User: How can an antibody grip a small helical protein whose surface mixes hydrophobic patches with charged side chains and exposed backbone? The target is an Xre/MbcA/ParS-like toxin-binding domain-containing antitoxin from Acidobacteriota, possibly a single domain of it.

Target sequence: MTSPAAVARLVPVIAHAVAVFGDEQKATHWLSTPLPLLDNRAPAELLVTDDGIELVERTLTRIEHNIPS

Starting antibody Fv: VH: EVQLVESGGGLVQPGGSLRLSCAASGYTAALSQAHWVRQAPGKGLEWVGMIDLSNGDTRFNPNFKDRFTISADTSKNTAYLQMNSLRAEDTAVYYCATTLLFLPYLAYWGQGTLVTVSS VL: DIQMTQSPSSLSASVGDRVTITCKSSQSIYDSFDNQNYLAWYQQKPGKAPKLLIYWASSLKSGVPSRFSGSGSGTDFTLTISSLQPEDFATYYCQQYYSNPYTFGQGTKVEIK

Modelled complex:
């Protein structure tokens, strides 16, 4: 069901979420939860356009840089 | 930016068979399950069944389990509903609808295809 | 199977009215694992496919006007249209996606008075 180009863009976003939140369950929960900073949209809802994928990636990057070490 | 287009509807006699297709385009990598939902003229929505696009597992409304099967061809981005032993009460518009990864609600819907079962 | 019961089955209203539609599930569709209610609301106009309005009982799908809202938890859910517009005359369905088989309410037809 999936083209190579779409997989090439989607798989890294999902992997990034898992890396940021530390496990697949936490990443799945974040991806499925409407967030105020995304105008109450779930991140997974956005993964159907190039712009939506980019927005989710930028959001993950911001979270990653703000996680205490 | 996912589009679904059903095809294969038409007029068929009782006892006949028909295969419906649901072709997906756009960001199809984000799709998780393909579902079939029907609506008899003037009636509500009735869930027919679904296929999990990752592993091919299917689930059916018990009313249809013996007569209908669901399959998918991932290389063509297409799901199918095979309907056998058709009856007059199967006359309906048949919609395909898909879920997104991580979101189990029916996010995208096709325009529907009409199946008429009449002698 | 989880049965979904909507009320009313139809209603007549004028442009500008506040409209409330209820949906009751035969068992809880709330999951404490993710703290979500597995309920969607759809709008359907004659000859058209259903259009998703609300998911997780209260989350507005992007592009849907803010006059639509959803509330409730567990077994009792409400769709509210705060100020009915001409394009809102349609049939509305609730639907649970908590378990297979997915089930829909019987629908509520909203008609012009």

Reply: It has to cover nonpolar surface while supplying partners for the polar groups it buries. All structures and changes in binding discussed here are predictions, not measurements. Residues are numbered sequentially along each chain, not by an antibody scheme. Each step is compared with the template, the best design up to that point.

User: The first step is light-chain D34N/Q36R, in CDR-L1. D34 only grazes target H29, and Q36 grazes target T33. What happens?

Reply: The pair is predicted to be advantageous, and it becomes the template. N34 still only grazes H29, but R36 hydrogen-bonds to target S32 and T33 and to the backbone of H29 and S32. Two packing contacts are lost: heavy-chain L100 with target V48, and light-chain W56 with target P34. Arginine's reach and multiple donors plausibly suit this helix end, although the gain cannot be assigned to either mutation alone.

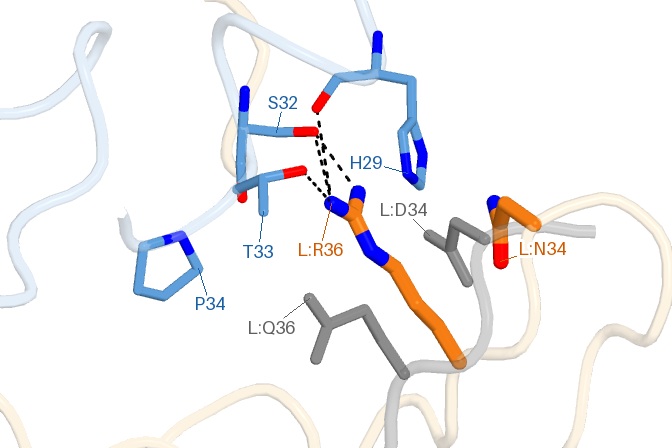
Light-chain Q36R/D34N beside target H29, S32, T33 and P34, with old side chains gray, new ones orange and target residues blue. Only one of the repeated predictions is pictured each time, with dashes for its possible hydrogen bonds; the text goes by what most predictions agree on, which may be fewer bonds.

User: What about light-chain R36V, which replaces that arginine at target H29, S32 and T33?

Reply: The predicted loss is large, and no reliable bound arrangement emerges. Valine is short and has no side-chain donors, so it presumably cannot replace the arginine's hydrogen bonds.

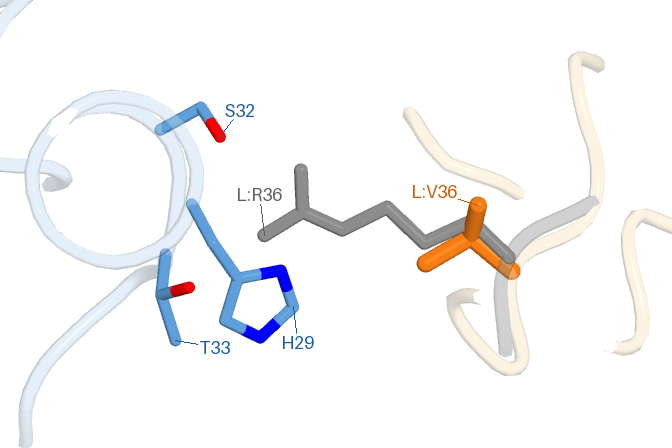
Light-chain R36V overlaid on the template's pose, with target H29, S32 and T33.

User: Heavy-chain Y27, in CDR-H1, lies against target A6, V48, T49, D50 and I53 and hydrogen-bonds to D50. Light-chain F33 rests on target Q25. How does heavy-chain Y27E with light-chain F33G fare?

Reply: It is predicted to be severely damaging, and the complex cannot be placed with confidence. Two aromatic rings go at once, and glutamate would bring a negative charge near D50. Either mutation could be responsible.

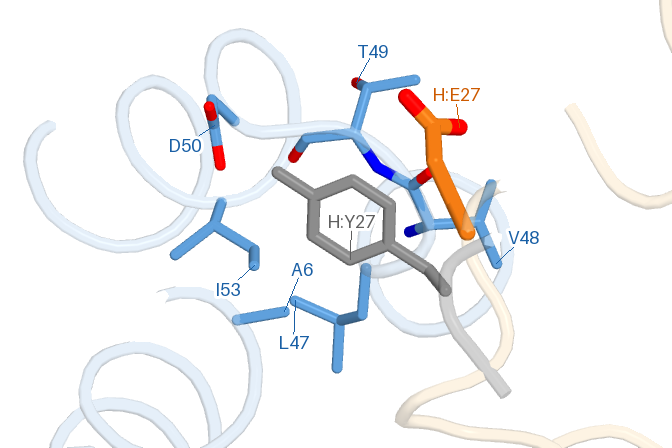
Heavy-chain Y27E overlaid on the template's pose, with target A6, L47, V48, T49, D50 and I53.

User: Heavy-chain A29 touches target T2 in the template. What does A29I do?

Reply: The modelled interaction gets much weaker, with no dependable geometry to inspect. A bulky, branched side chain may crowd the target's N-terminal region or distort CDR-H1.

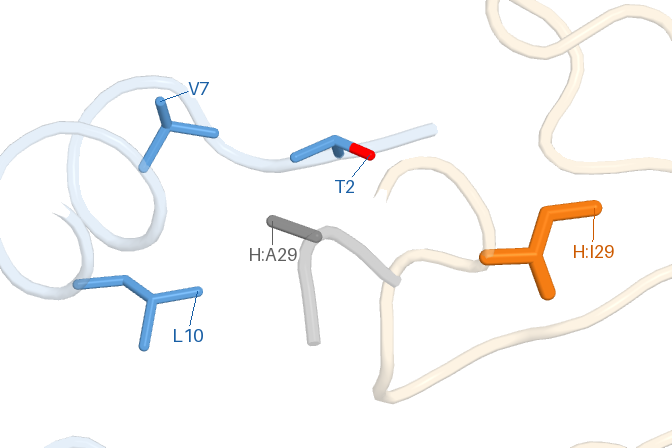
Heavy-chain A29I overlaid on the template's pose, with target T2, V7 and L10.

User: And heavy-chain L101A, in CDR-H3? The leucine only brushes target L10, I14 and A44.

Reply: That brings a large predicted loss. Alanine keeps just the faint contact with A44. Heavy-chain Y27 leaves target A6, while heavy-chain A29, L53 and T74 pick up contacts near the target's N-terminus. These changes do not readily explain so large an effect, but the leucine may fill hydrophobic space or support its loop.

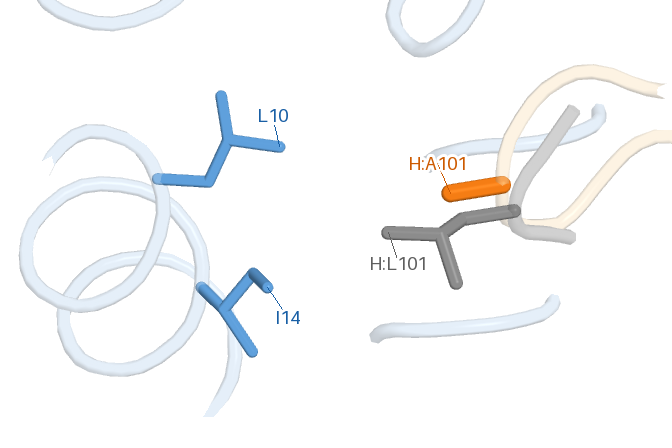
Heavy-chain L101A near target L10 and I14.

User: Light-chain Y55 is a framework residue that sits against target P34 and hydrogen-bonds to target E45. What comes of Y55R?

Reply: The modelled interaction gets much stronger, and this becomes the template, now carrying light-chain D34N/Q36R/Y55R. R55 keeps the P34 contact, forms a salt bridge with E45 and hydrogen-bonds to the backbone of target N40. Heavy-chain Y105 also gains a hydrogen bond to E45, and heavy-chain A29 and L100 settle against target A6 and V48. Light-chain K61 gives up its own salt bridge to E45, and light-chain R36 loses its bond to the target S32 backbone. Arginine probably fits because its stem can cover the proline while its tip serves both a carboxylate and a backbone carbonyl.

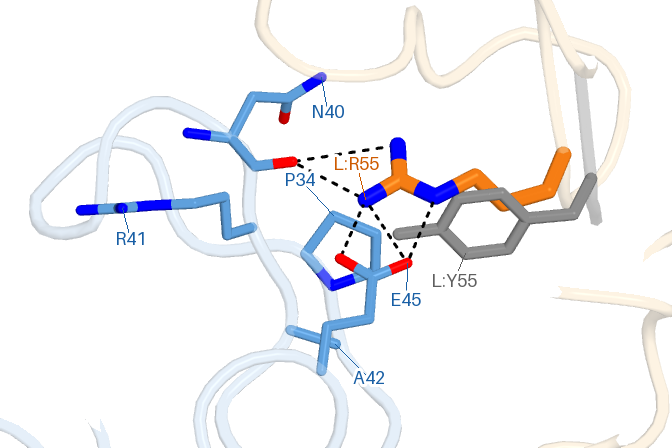
Light-chain Y55R among target P34, N40, R41, A42 and E45.

User: Neither heavy-chain S54 nor light-chain N35 has a persistent target contact. What if heavy-chain S54N is combined with light-chain N35G?

Reply: The pair is predicted to be tolerated, with no real gain, so the template stays. Neither new residue engages the target consistently, which probably explains the indifference.

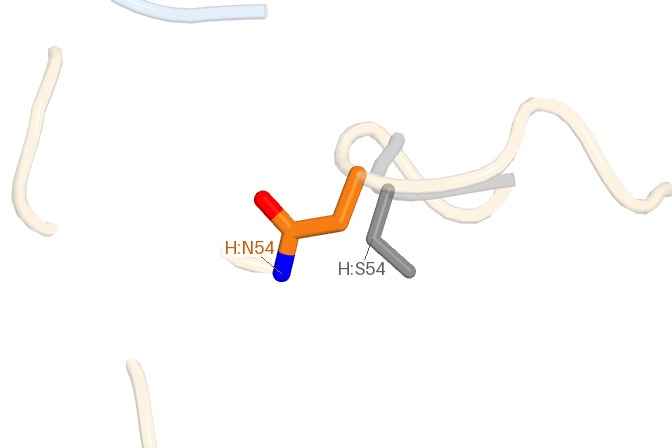
Heavy-chain S54N, with no target residue close enough to be drawn.

User: And heavy-chain S54N alone, at that same non-contacting CDR-H2 position?

Reply: Predicted binding is about unchanged, and the mutation is not kept. N54 just reaches target T2, and heavy-chain Y27 gains a hydrogen bond to target R9. The position seems too peripheral for this small polar exchange to matter.

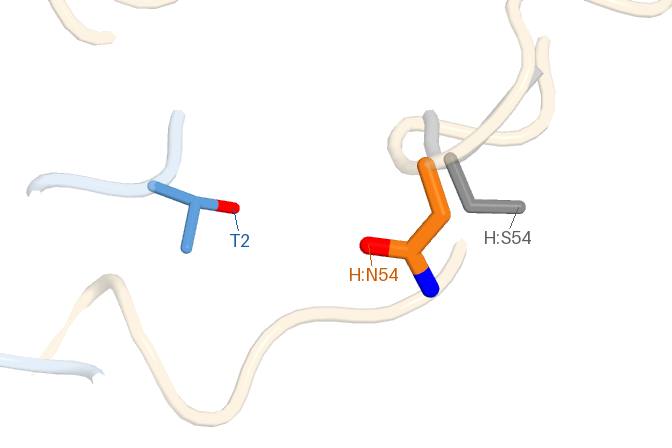
Heavy-chain S54N near target T2.

User: Now take heavy-chain Y27H with light-chain R36E. Y27 covers target V48, T49 and I53 and bonds to D50, while R36 bonds to target H29, S32 and T33. What is the result?

Reply: A large loss is predicted. H27 retains V48, T49 and a hydrogen bond to D50, and adds one to the V48 backbone, but it misses I53 and the D50 backbone. E36 makes no lasting contact. Losing the arginine's donors is a likely cause, consistent with R36V, though the smaller ring may contribute too.

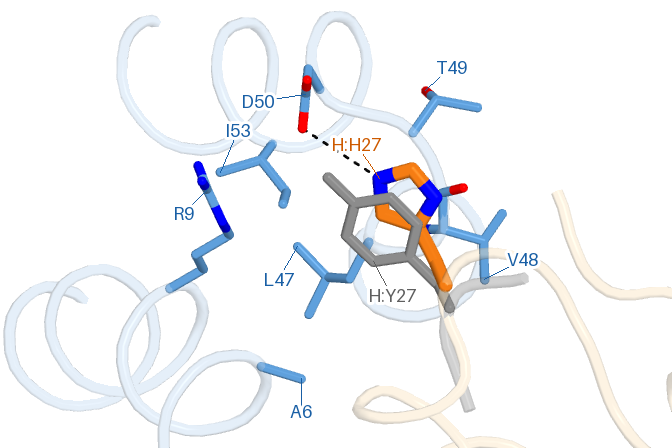
Heavy-chain Y27H with target A6, R9, L47, V48, T49, D50 and I53.

User: Light-chain R55 engages target P34, N40 and E45. Light-chain S62, in CDR-L2, hydrogen-bonds to target D39 and leans on R41. How does R55G/S62G do?

Reply: Predicted binding falls sharply. G55 loses hold of the target, and G62 only skims R41 and E45. The backbone bond from light-chain L60 to target N40 also disappears, and new hydrogen bonds elsewhere, including light-chain S59 to the N40 backbone, do not compensate. The missing salt bridge probably matters, but two glycines could also loosen this region.

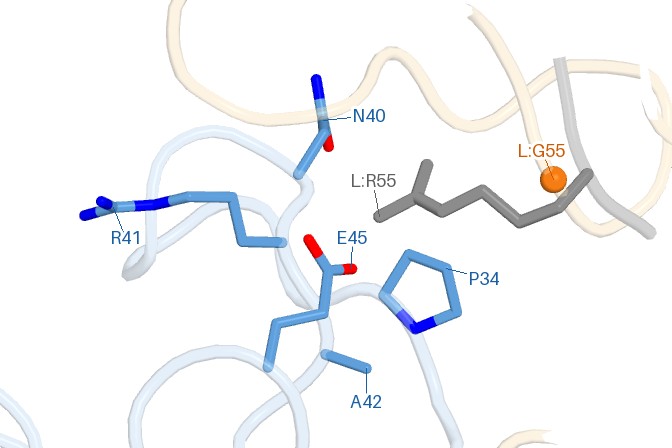
Light-chain R55G with target P34, N40, R41, A42 and E45.

User: Heavy-chain Y105, in CDR-H3, hydrogen-bonds to target E45. What about Y105V?

Reply: The modelled interaction gets weaker. Valine makes no sustained target contact, and its heavy-chain neighbors shift: L100 moves from target V48 to E45, F102 leaves A44, and L103 leaves S32. The tyrosine likely both satisfies E45 and helps position the loop.

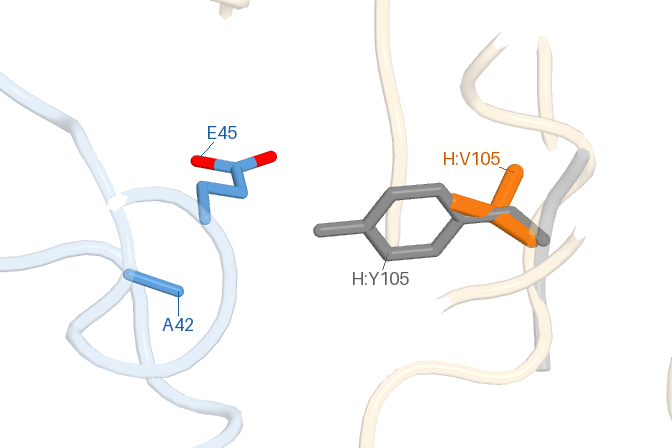
Heavy-chain Y105V near target A42 and E45.

User: How about light-chain R36L/S62E? These replace the arginine at target H29, S32 and T33 and the serine at target D39 and R41.

Reply: The combination is predicted to be highly damaging, and it yields no trustworthy model of the complex. Leucine, like valine and glutamate, lacks the arginine's donors. E62 might also be repelled by D39, but its share of the loss is unknown.

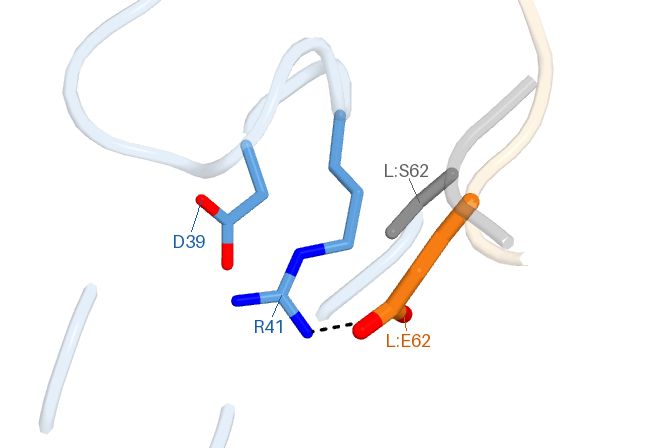
Light-chain S62E overlaid on the template's pose, with target D39 and R41.

User: What does light-chain S62N do to that serine's contacts with target D39 and R41?

Reply: It is predicted to be tolerated, without enough benefit to change the template. N62 hydrogen-bonds to the D39 backbone and stays against R41. Another small, neutral polar residue can apparently do the same job.

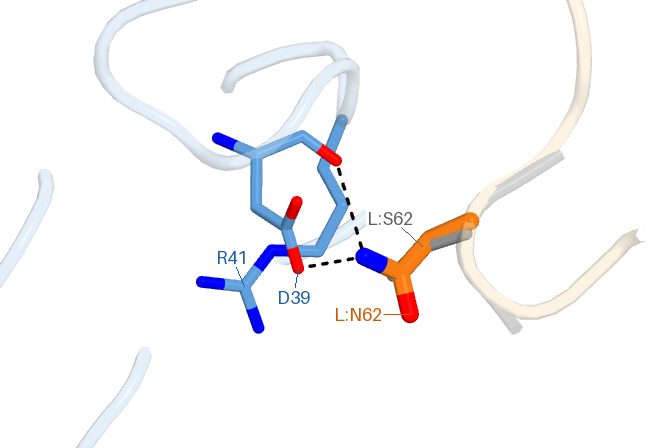
Light-chain S62N beside target D39 and R41.

User: Consider heavy-chain Y27K/A30S. Y27 spans target V48, T49, D50 and I53, while A30 lightly touches target L10, L47 and V48. Which way does it go?

Reply: The result is a predicted loss. K27 forms a salt bridge with D50 and keeps V48, but gives up T49 and I53. S30 hydrogen-bonds to the L47 backbone. The new polar contacts may be worth less than the ring's broad coverage, or serine may sit poorly among hydrophobic residues. This step cannot separate the two.

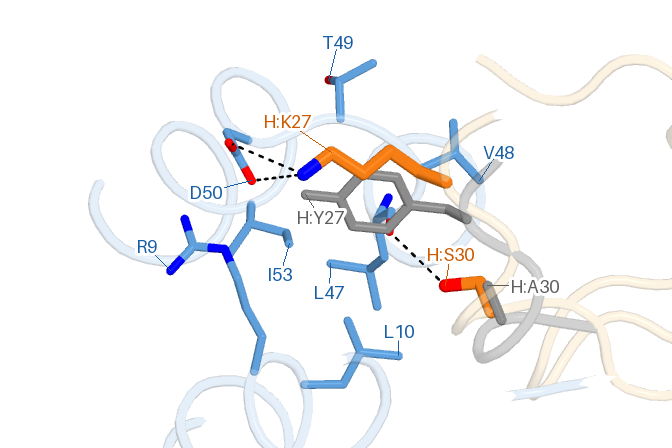
Heavy-chain Y27K/A30S with target R9, L10, L47, V48, T49, D50 and I53.

User: Light-chain N34 makes only glancing contact with target H29. What happens with N34L?

Reply: The modelled interaction becomes far weaker, even though L34 rests more fully on H29 and heavy-chain L100 gains a contact with target E45. The contacts do not explain this. One possibility is that a small polar residue here maintains the CDR-L1 shape that presents light-chain R36.

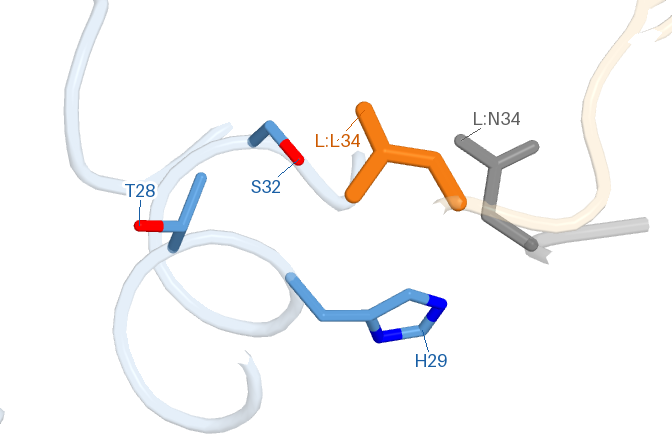
Light-chain N34L near target T28, H29 and S32.

User: And heavy-chain Y27D, replacing the tyrosine over target V48, T49, D50 and I53?

Reply: It is predicted to be damaging. D27 forms a salt bridge with target R9 and still touches V48, but it loses T49 and I53 and lies close to the like-charged D50. The backbone hydrogen bond between heavy-chain E1 and target V48 also goes. Since lysine does not succeed here either, in its paired step, aromatic coverage with hydrogen bonding seems more useful than either charge.

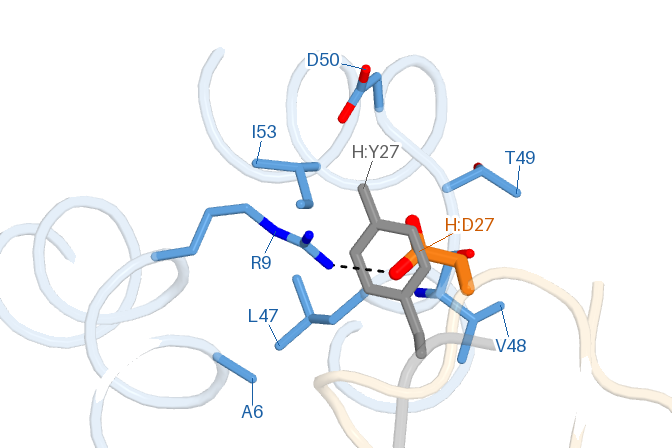
Heavy-chain Y27D with target A6, R9, L47, V48, T49, D50 and I53.

User: Which design is best overall?

Reply: The one carrying light-chain D34N/Q36R/Y55R, with the heavy chain unchanged. It shows a large predicted gain over the start, and its interface is modelled with confidence.

Final sequence: VH: EVQLVESGGGLVQPGGSLRLSCAASGYTAALSQAHWVRQAPGKGLEWVGMIDLSNGDTRFNPNFKDRFTISADTSKNTAYLQMNSLRAEDTAVYYCATTLLFLPYLAYWGQGTLVTVSS VL: DIQMTQSPSSLSASVGDRVTITCKSSQSIYDSFNNRNYLAWYQQKPGKAPKLLIRWASSLKSGVPSRFSGSGSGTDFTLTISSLQPEDFATYYCQQYYSNPYTFGQGTKVEIK

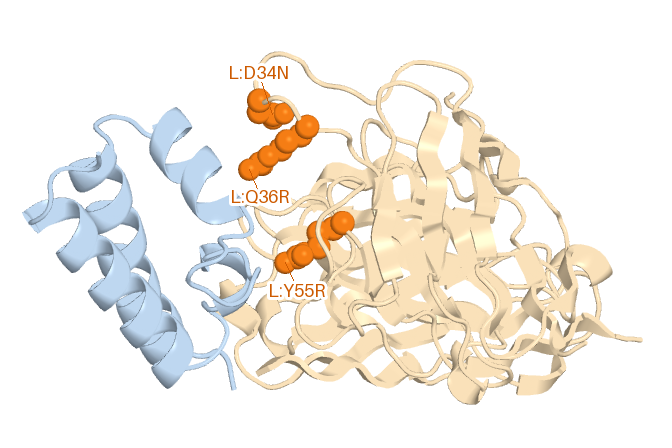
The whole final complex, with the target pale blue, the antibody pale orange and the side chains that differ from the start as orange spheres.

User: What does this target want from a binder?

Reply: The predictions favor long, positively charged hydrogen-bond donors at two light-chain positions: R36 at target H29, S32 and T33, and R55 across target P34, N40 and E45. Between them, light-chain W56 contacts S32 and P34. They also favor tyrosine at heavy-chain 27, covering target V48, T49 and I53 while bonding to D50, and at heavy-chain 105, bonding to E45.

Heavy-chain L100, F102 and L103 supply hydrophobic packing, with F102 against target I14, T28, L31 and A44, though none is tested by mutation. Heavy-chain L101 is best kept despite its sparse contacts. Small polar residues suit light-chain 34 and 62, and heavy-chain 54 accepts serine or asparagine.

The predictions argue against bulk at heavy-chain 29, leucine at light-chain 34, stripping the donors from either arginine position, and trading the heavy-chain 27 ring for a charge, even one that forms a salt bridge.